# Side-chain replacements in a minibinder against a bacterial cytochrome c domain-containing protein

The target is a bacterial cytochrome c domain-containing protein.

Target sequence: MYLFYESEEIFMKKLTMYALLATSSLLASHSALAAGDKDKGKQLFQICANCHGEKARGNSDTKAPQLAGQYDWYLITQLKNFKAGIRGSDPKDINGATMRPMAMTLADDQAIEDVVAYITSMKPVKH

Starting binder sequence: MEELIERLKKSKAGMGRAIALALELFMKQYKGASEERRRRIIESMAVLMRIGRRILEEEEAEANQ

Predicted complex (target, then binder):
């Protein structure tokens, strides 16, 4: 009787410990992306500015569209699509094929968050 | 590589100057990158070098007219 009860209690404590360890591992493994850091984003944007303009207002000479005023979720999605090759892999798409390696300069998702935070802090131009 | 970068830094085209900066950044990132990321860096640099050479060739042709 006691041996069976104690075995059950020890087993349940092991399951609880595994659940707590698994929870801790998941939290550590899923280190949340920090909100975008505009100062790091400004540094990252220096490459982009040569084509998109210092204020992200675009430039028809480089075929680089205005990014200022764009939704942050759209900018994030497009940068991820370029990095993954969903956009910019077809050589007939000259501008996309050029933009893809530029997106690859953003080493990870945090860099994407940072540059997007900087871009969305800027105001678009209106006619 | 360094010669191409220096020529691109002096490009009149914003795309040329952007390529120069991207190539420099890739060279710095290459050192600490995983094997898979290193392959993608090399692929990206190859594309940028091809575009950069074309830009410089076009600028040279324009200057000779």
């Amino acid at each position: 009787m006691y041996l069976f009860y104690e075995s059950e209690e020890i087993f349940m404590k092991k399951l609880t410990m595994y659940a707590l360890l698994a929870t801790s591992s998941l939290l550590a493994s899923h280190s949340a992306l920090a909100a975008g850091d505009k100062d790091k984003g400004k540094q990252l944007f220096q490459i982009c500015a040569n084509c998109h303009g210092e204020k992200a207002r675009g430039n028809s000479d480089t075929k680089a569209p205005q990014l200022a005023g764009q939704y942050d979720w759209y900018l994030i999605t497009q940068l991820k699509n370029f990095k993954a090759g969903i956009r910019g892999s077809d050589p007939k798409d000259i501008n996309g094929a050029t933009m893809r390696p530029m997106a690859m300069t953003l080493a990870d998702d945090q860099a994407i968050e940072d540059v997007v935070a900087y871009i969305t802090s800027m105001k678009p131009v209106k006619h | 590589m360094e010669e191409l970068i220096e020529r691109l830094k002096k490009s009149k085209a914003g795309m040329g100057r952007a390529i120069a900066l991207a190539l420099e950044l890739f060279m710095k990132q290459y050192k600490g990158a995983s094997e898979e990321r290193r392959r993608r860096i090399i692929e990206s640099m190859a594309v940028l070098m091809r575009i950069g050479r074309r830009i410089l060739e076009e600028e040279e042709a324009e200057a000779n007219q």

All structures and binding outcomes described here are computed predictions, not measurements.

## 1. A18I

Ala18, on the binder's second helix, packs against target Asn50. The isoleucine mutant underperforms in silico, and the parent sequence is kept. No reliable bound arrangement emerges, possibly because a branched side chain needs more room than this site offers.

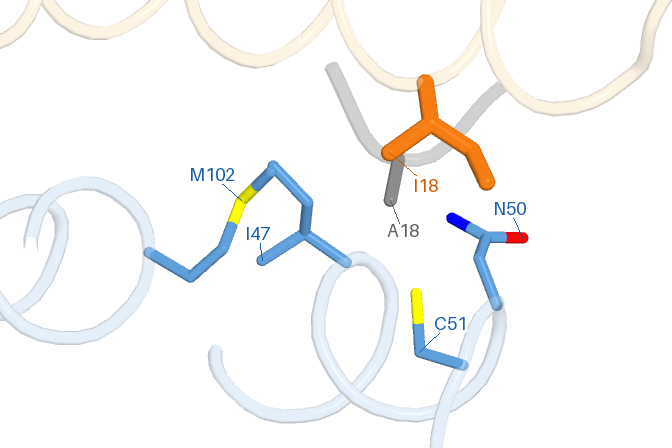
A18I is shown near target Ile47, Asn50, Cys51 and Met102, with the old side chain gray, the new one orange and target residues blue. The close-ups each come from a single predicted structure, whose polar contacts are dashed; the text counts only contacts that most of the models share.

## 2. M15Q

Binder Met15, a turn earlier on the same helix, rests on target Cys51 and Thr98. The calculation disfavors glutamine, and the mutant cannot be placed with confidence. Glutamine has similar reach, so its polar amide may be a poor substitute for methionine's nonpolar end.

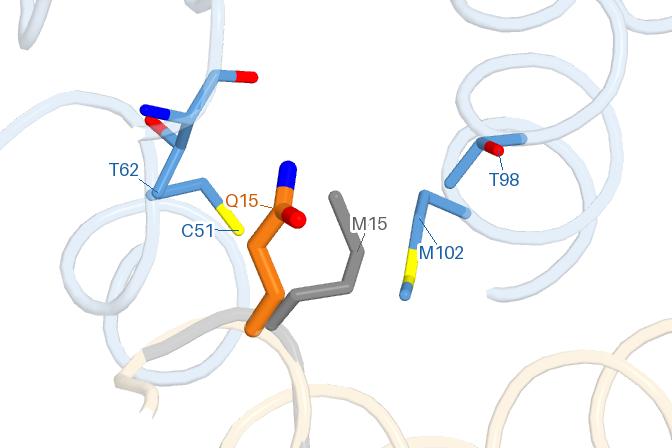
M15Q is overlaid on the parent's pose beside target Cys51, Thr62, Thr98 and Met102.

## 3. R37N

Arg37, on the binder's third helix, hydrogen-bonds to the backbone of target Met104 and packs on Ala107, close to the like-charged Lys83. Predicted affinity decreases with asparagine. The binding mode becomes uncertain, perhaps because the shorter side chain cannot reach these partners.

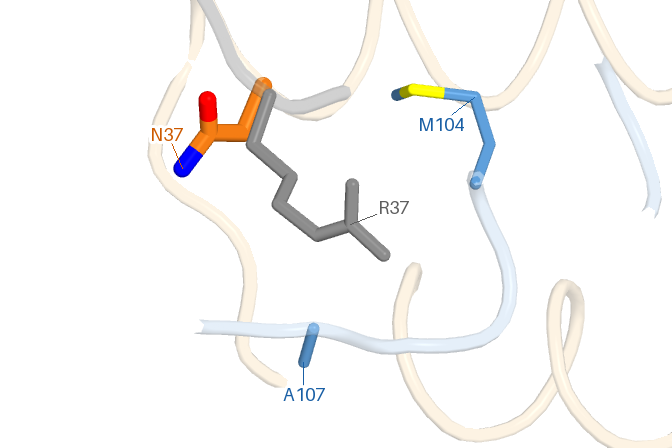
R37N is superimposed on the parent's pose with target Met104 and Ala107.

## 4. M15A+V47R

Binder Met15 contacts target Cys51 and Thr98, while Val47, on the binder's third helix, only grazes target Ala97 and Pro101. The mutant comes out behind in the prediction and has no dependable pose. Lost packing at position 15 or a bulky charge at 47 could be responsible; the effects cannot be separated.

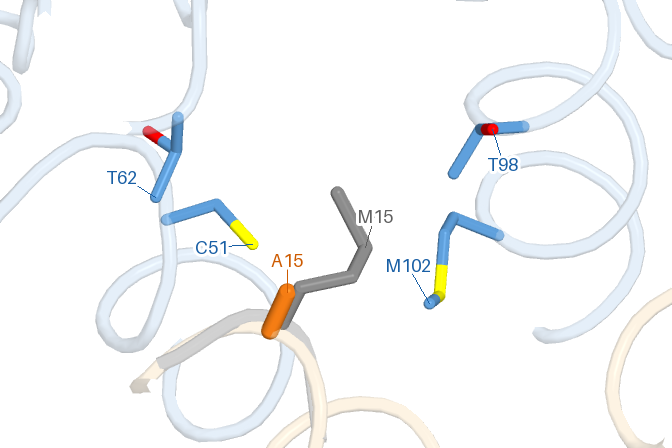
The M15A replacement is laid onto the parent's pose near target Cys51, Thr62, Thr98 and Met102.

## 5. I19L

Ile19, on the binder's second helix, makes marginal contact with target Met102. Leucine is disfavored by the calculation, which finds no convincing complex. The parent's slight contact does not explain this sensitivity to an isomeric side chain.

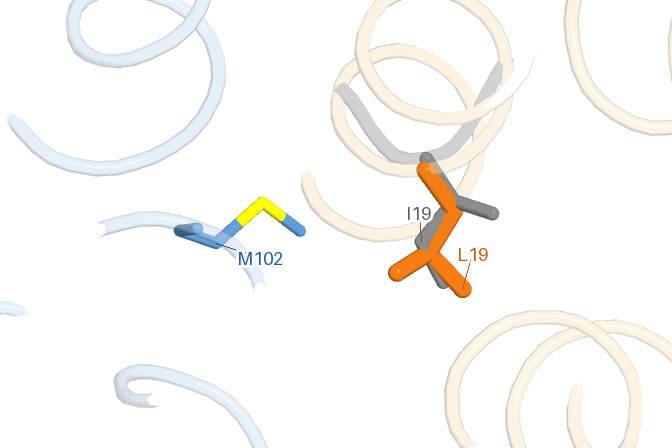
I19L is shown next to target Met102.

## 6. G14E+A18L

On the binder's second helix, Gly14 brushes target Asn50 and Cys51, and Ala18 packs on Asn50. Predicted affinity falls, and the binder's placement is unresolved. Both replacements add bulk facing the same patch, so crowding is plausible, although neither can be singled out here.

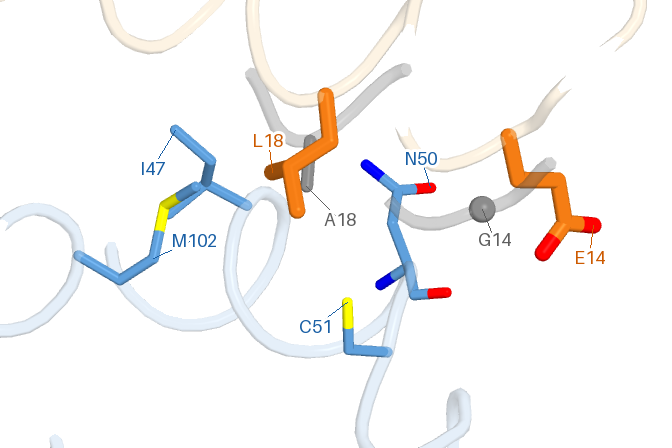
G14E and A18L appear with target Ile47, Asn50, Cys51 and Met102.

## 7. A18M+Q29Y

Binder Ala18 lies against target Asn50, and Gln29, farther along the second helix, hydrogen-bonds to the backbone of target Thr105. This mutant underperforms in silico, without a trustworthy pose. Methionine may crowd position 18, tyrosine may forfeit the hydrogen bond, or both.

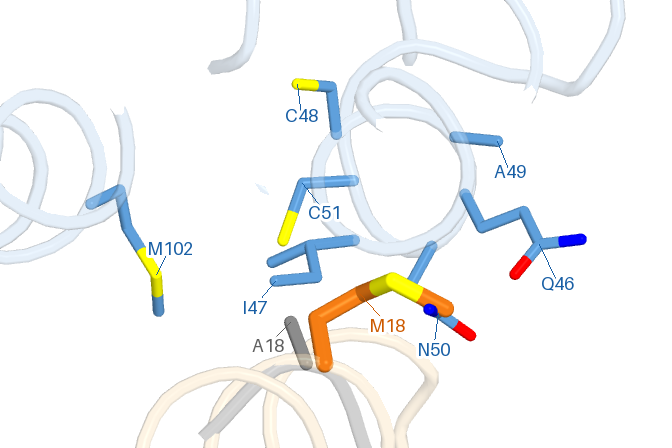
The A18M replacement is overlaid on the parent's pose beside target residues Gln46 to Cys51 and Met102.

## 8. L25F

Leu25, on the binder's second helix, packs against target Ile47 and Thr105. Phenylalanine comes out behind in the prediction, and no well-defined complex forms. Both residues are hydrophobic, so the larger, rigid ring is probably the wrong shape for this space.

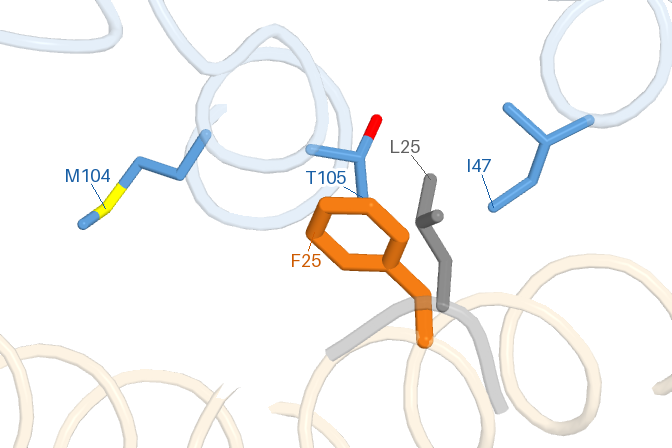
L25F is shown among target Ile47, Met104 and Thr105.

## 9. A18S

In the parent sequence, the methyl group of binder Ala18 meets target Asn50. The calculation disfavors serine and yields no reliable docking. Serine adds little bulk, so size alone is an unlikely explanation; the site appears to prefer a residue that is both small and nonpolar.

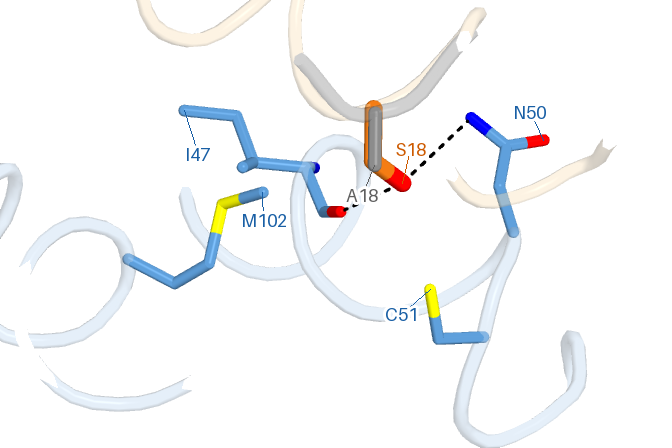
A18S is drawn with target Ile47, Asn50, Cys51 and Met102.

## 10. S44K

Ser44, on the binder's third helix, sits against target Pro101. With lysine, predicted affinity decreases, and the starting design remains the parent sequence. The bound geometry is uncertain, but a long, charged side chain may fit poorly where the helix closely approaches the proline ring.

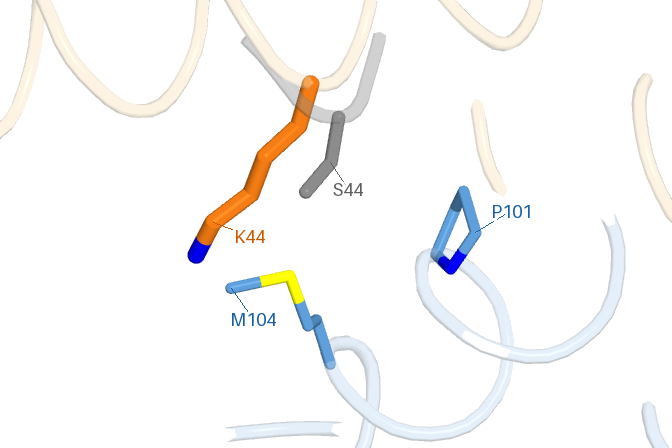
S44K is shown beside target Pro101 and Met104.

## 11. M15F

Binder Met15 packs on target Cys51 and Thr98. The phenylalanine mutant comes out about level in the prediction and is not carried forward. Phe15 keeps both contacts and also reaches target Thr62. Elsewhere, binder Arg17 gains a hydrogen bond to target Asn50, while binder Leu21 loses target Ile47. Set against the glutamine result, this suggests that position 15 needs nonpolar bulk but tolerates different shapes.

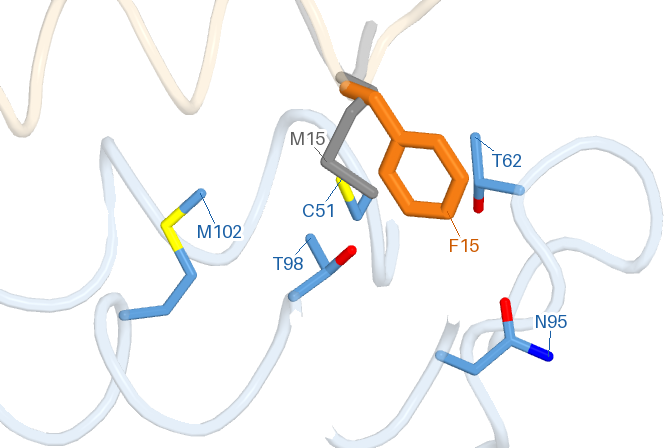
M15F appears with target Cys51, Thr62, Asn95, Thr98 and Met102.

## 12. R37W

Binder Arg37 bonds to the target's Met104 backbone and touches Ala107, with Lys83 nearby. The tryptophan mutant outperforms in silico and becomes the parent sequence.

Trp37 packs on target Thr105, and the pose shifts. Binder Met15, Ala18 and Ile19 gain contacts with target Asn95, Thr62 and Thr98, respectively, while the binder's packing on Cys51, Asn50 and, through Leu21, Ile47 is lost. Relief of charge repulsion or the ring's broad packing surface may contribute, but the rearrangement obscures the cause.

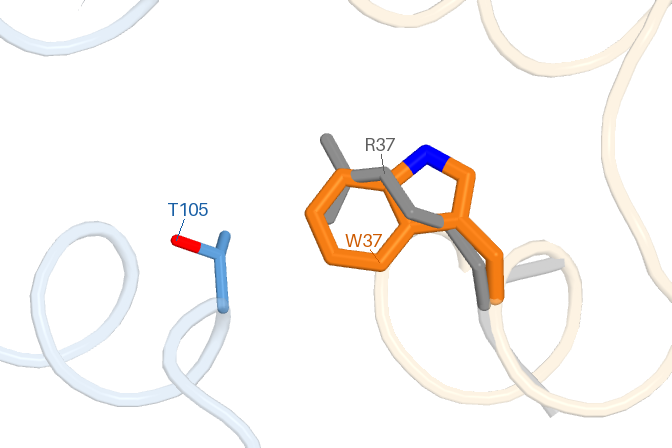
R37W is shown with target Thr105, with the previous binder laid onto the new pose.

## 13. R17T+R40E

In the current parent sequence, Arg17 on the second helix forms a salt bridge with target Asp61. Binder Arg40, on the third helix, packs on target Met104, Thr105 and Ala107 and hydrogen-bonds to the Thr105 backbone. Predicted affinity increases, and both replacements are carried forward.

The pose shifts again, with Thr17 on target Asn50 and Glu40 on target Met104. Binder Leu25 and Phe26 regain target Thr105 and Met104, respectively, and binder Gln29 recovers its backbone hydrogen bond. The contacts just acquired by binder residues 15, 18 and 19 disappear. Removing positive charge near target Arg100, which lay close to Arg40 in the starting design, may help, but neither replacement is tested alone.

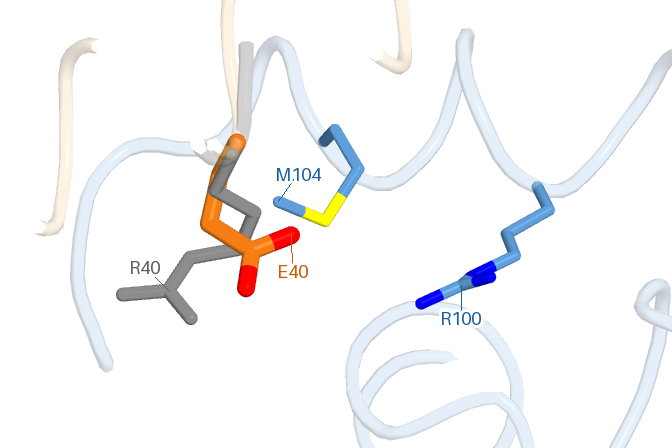
The R40E replacement is shown near target Arg100 and Met104, with the previous binder superimposed on the new pose.

## 14. W37R

Binder Trp37 now packs on target Met104 and Ala107. Restoring arginine is strongly favored by the calculation, and this mutant becomes the parent sequence.

Arg37 recovers its hydrogen bond to the Met104 backbone and packs on Ala107, despite the nearby Lys83. Binder Val47 also gains packing on target Pro101, and binder Leu48 on target Met102. The preference at position 37 thus reverses once Thr17 and Glu40 are present. One interpretation is that, with less positive charge around it, arginine's hydrogen bond outweighs the repulsion.

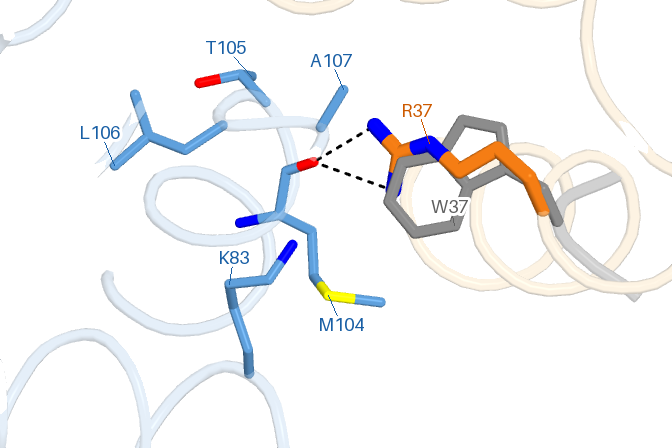
W37R is drawn with target Lys83, Met104, Thr105, Leu106 and Ala107.

## 15. A18L

In this parent sequence, binder Ala18 only lightly touches target Ile47, Asn50, Cys51 and Met102. Predicted affinity decreases sharply with leucine, so alanine stays.

Leu18 packs against all of these residues, and binder Ala22 gains contact with Met102. However, binder Thr17, Leu25 and Leu48 lose their packing on target Asn50, Ile47 and Met102, respectively. The larger side chain probably acts as a wedge, filling its own site at the expense of the surrounding fit.

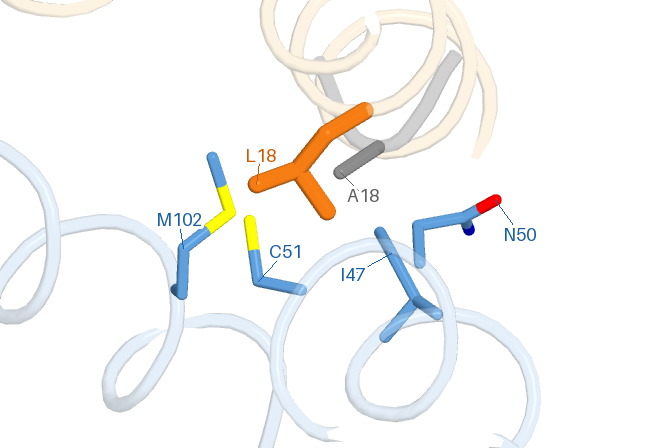
A18L is shown among target Ile47, Asn50, Cys51 and Met102.

## 16. E40Q

Binder Glu40 packs against target Met104. Predicted affinity is essentially unchanged with glutamine, and the parent sequence is retained. Gln40 makes the same contact, suggesting that a negative charge is unnecessary here. Any benefit of replacing Arg40 more likely comes from losing its positive charge or its length.

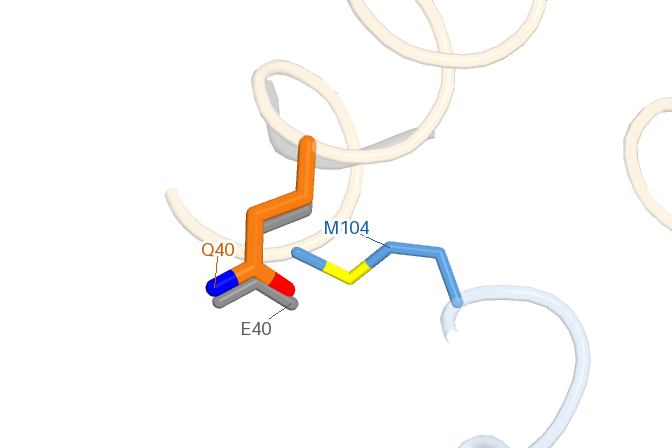
E40Q is shown next to target Met104.

## 17. R37V

Binder Arg37 again donates a hydrogen bond to the target's Met104 backbone and packs on Ala107, near Lys83. The valine mutant comes out far behind in the prediction and is discarded. Val37 makes no persistent target contact, and binder Leu48 loses target Met102. Like asparagine, valine is probably too short, and removing the charge does not compensate.

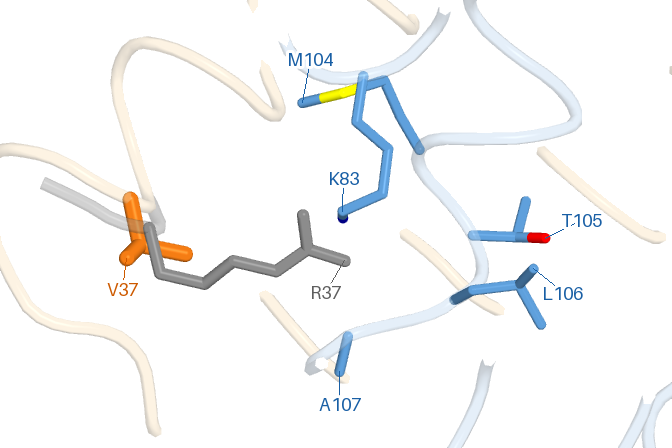
R37V appears with target Lys83, Met104, Thr105, Leu106 and Ala107.

## Final design and target preferences

The best design is mutant 14, which differs from the start only by R17T+R40E. It far outperforms the starting design in silico, and its interface is predicted with confidence.

Final binder sequence: MEELIERLKKSKAGMGTAIALALELFMKQYKGASEERRREIIESMAVLMRIGRRILEEEEAEANQ

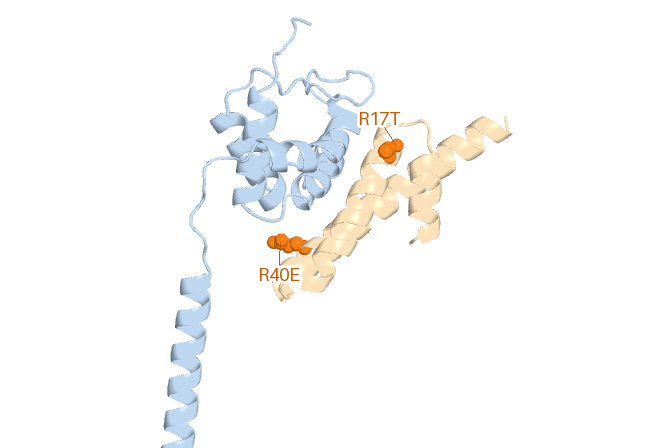
The final complex is shown with the target pale blue, the binder pale orange and the side chains that differ from the start as orange spheres.

The predictions favor a largely nonpolar interface built from two binder helices. On the second helix, position 15 needs a sizable hydrophobic residue, methionine or phenylalanine, against target Cys51 and Thr98. Leu21 and Leu25 cover target Ile47, while Leu25 and Phe26 meet target Thr105 and Phe26 also meets Met104. Position 18 is best left as alanine. On the third helix, Ser44, Val47 and Leu48 pack around target Pro101, with Leu48 also on target Met102 and Ile51 on target Thr98.

Binder Gln29 and Arg37 hydrogen-bond to the target backbone at Thr105 and Met104, respectively. Position 37 appears to need reach, and arginine is preferred when accompanied by Thr17, which packs on target Asn50, and Glu40, for which glutamine serves about equally well.

The calculations argue against larger or polar residues at binder position 18, glutamine at 15, leucine at 19, phenylalanine at 25, lysine at 44 and short side chains at 37. They also suggest limiting positive charge near target Lys83 and Arg100, except where it supplies a backbone hydrogen bond that suits the pose.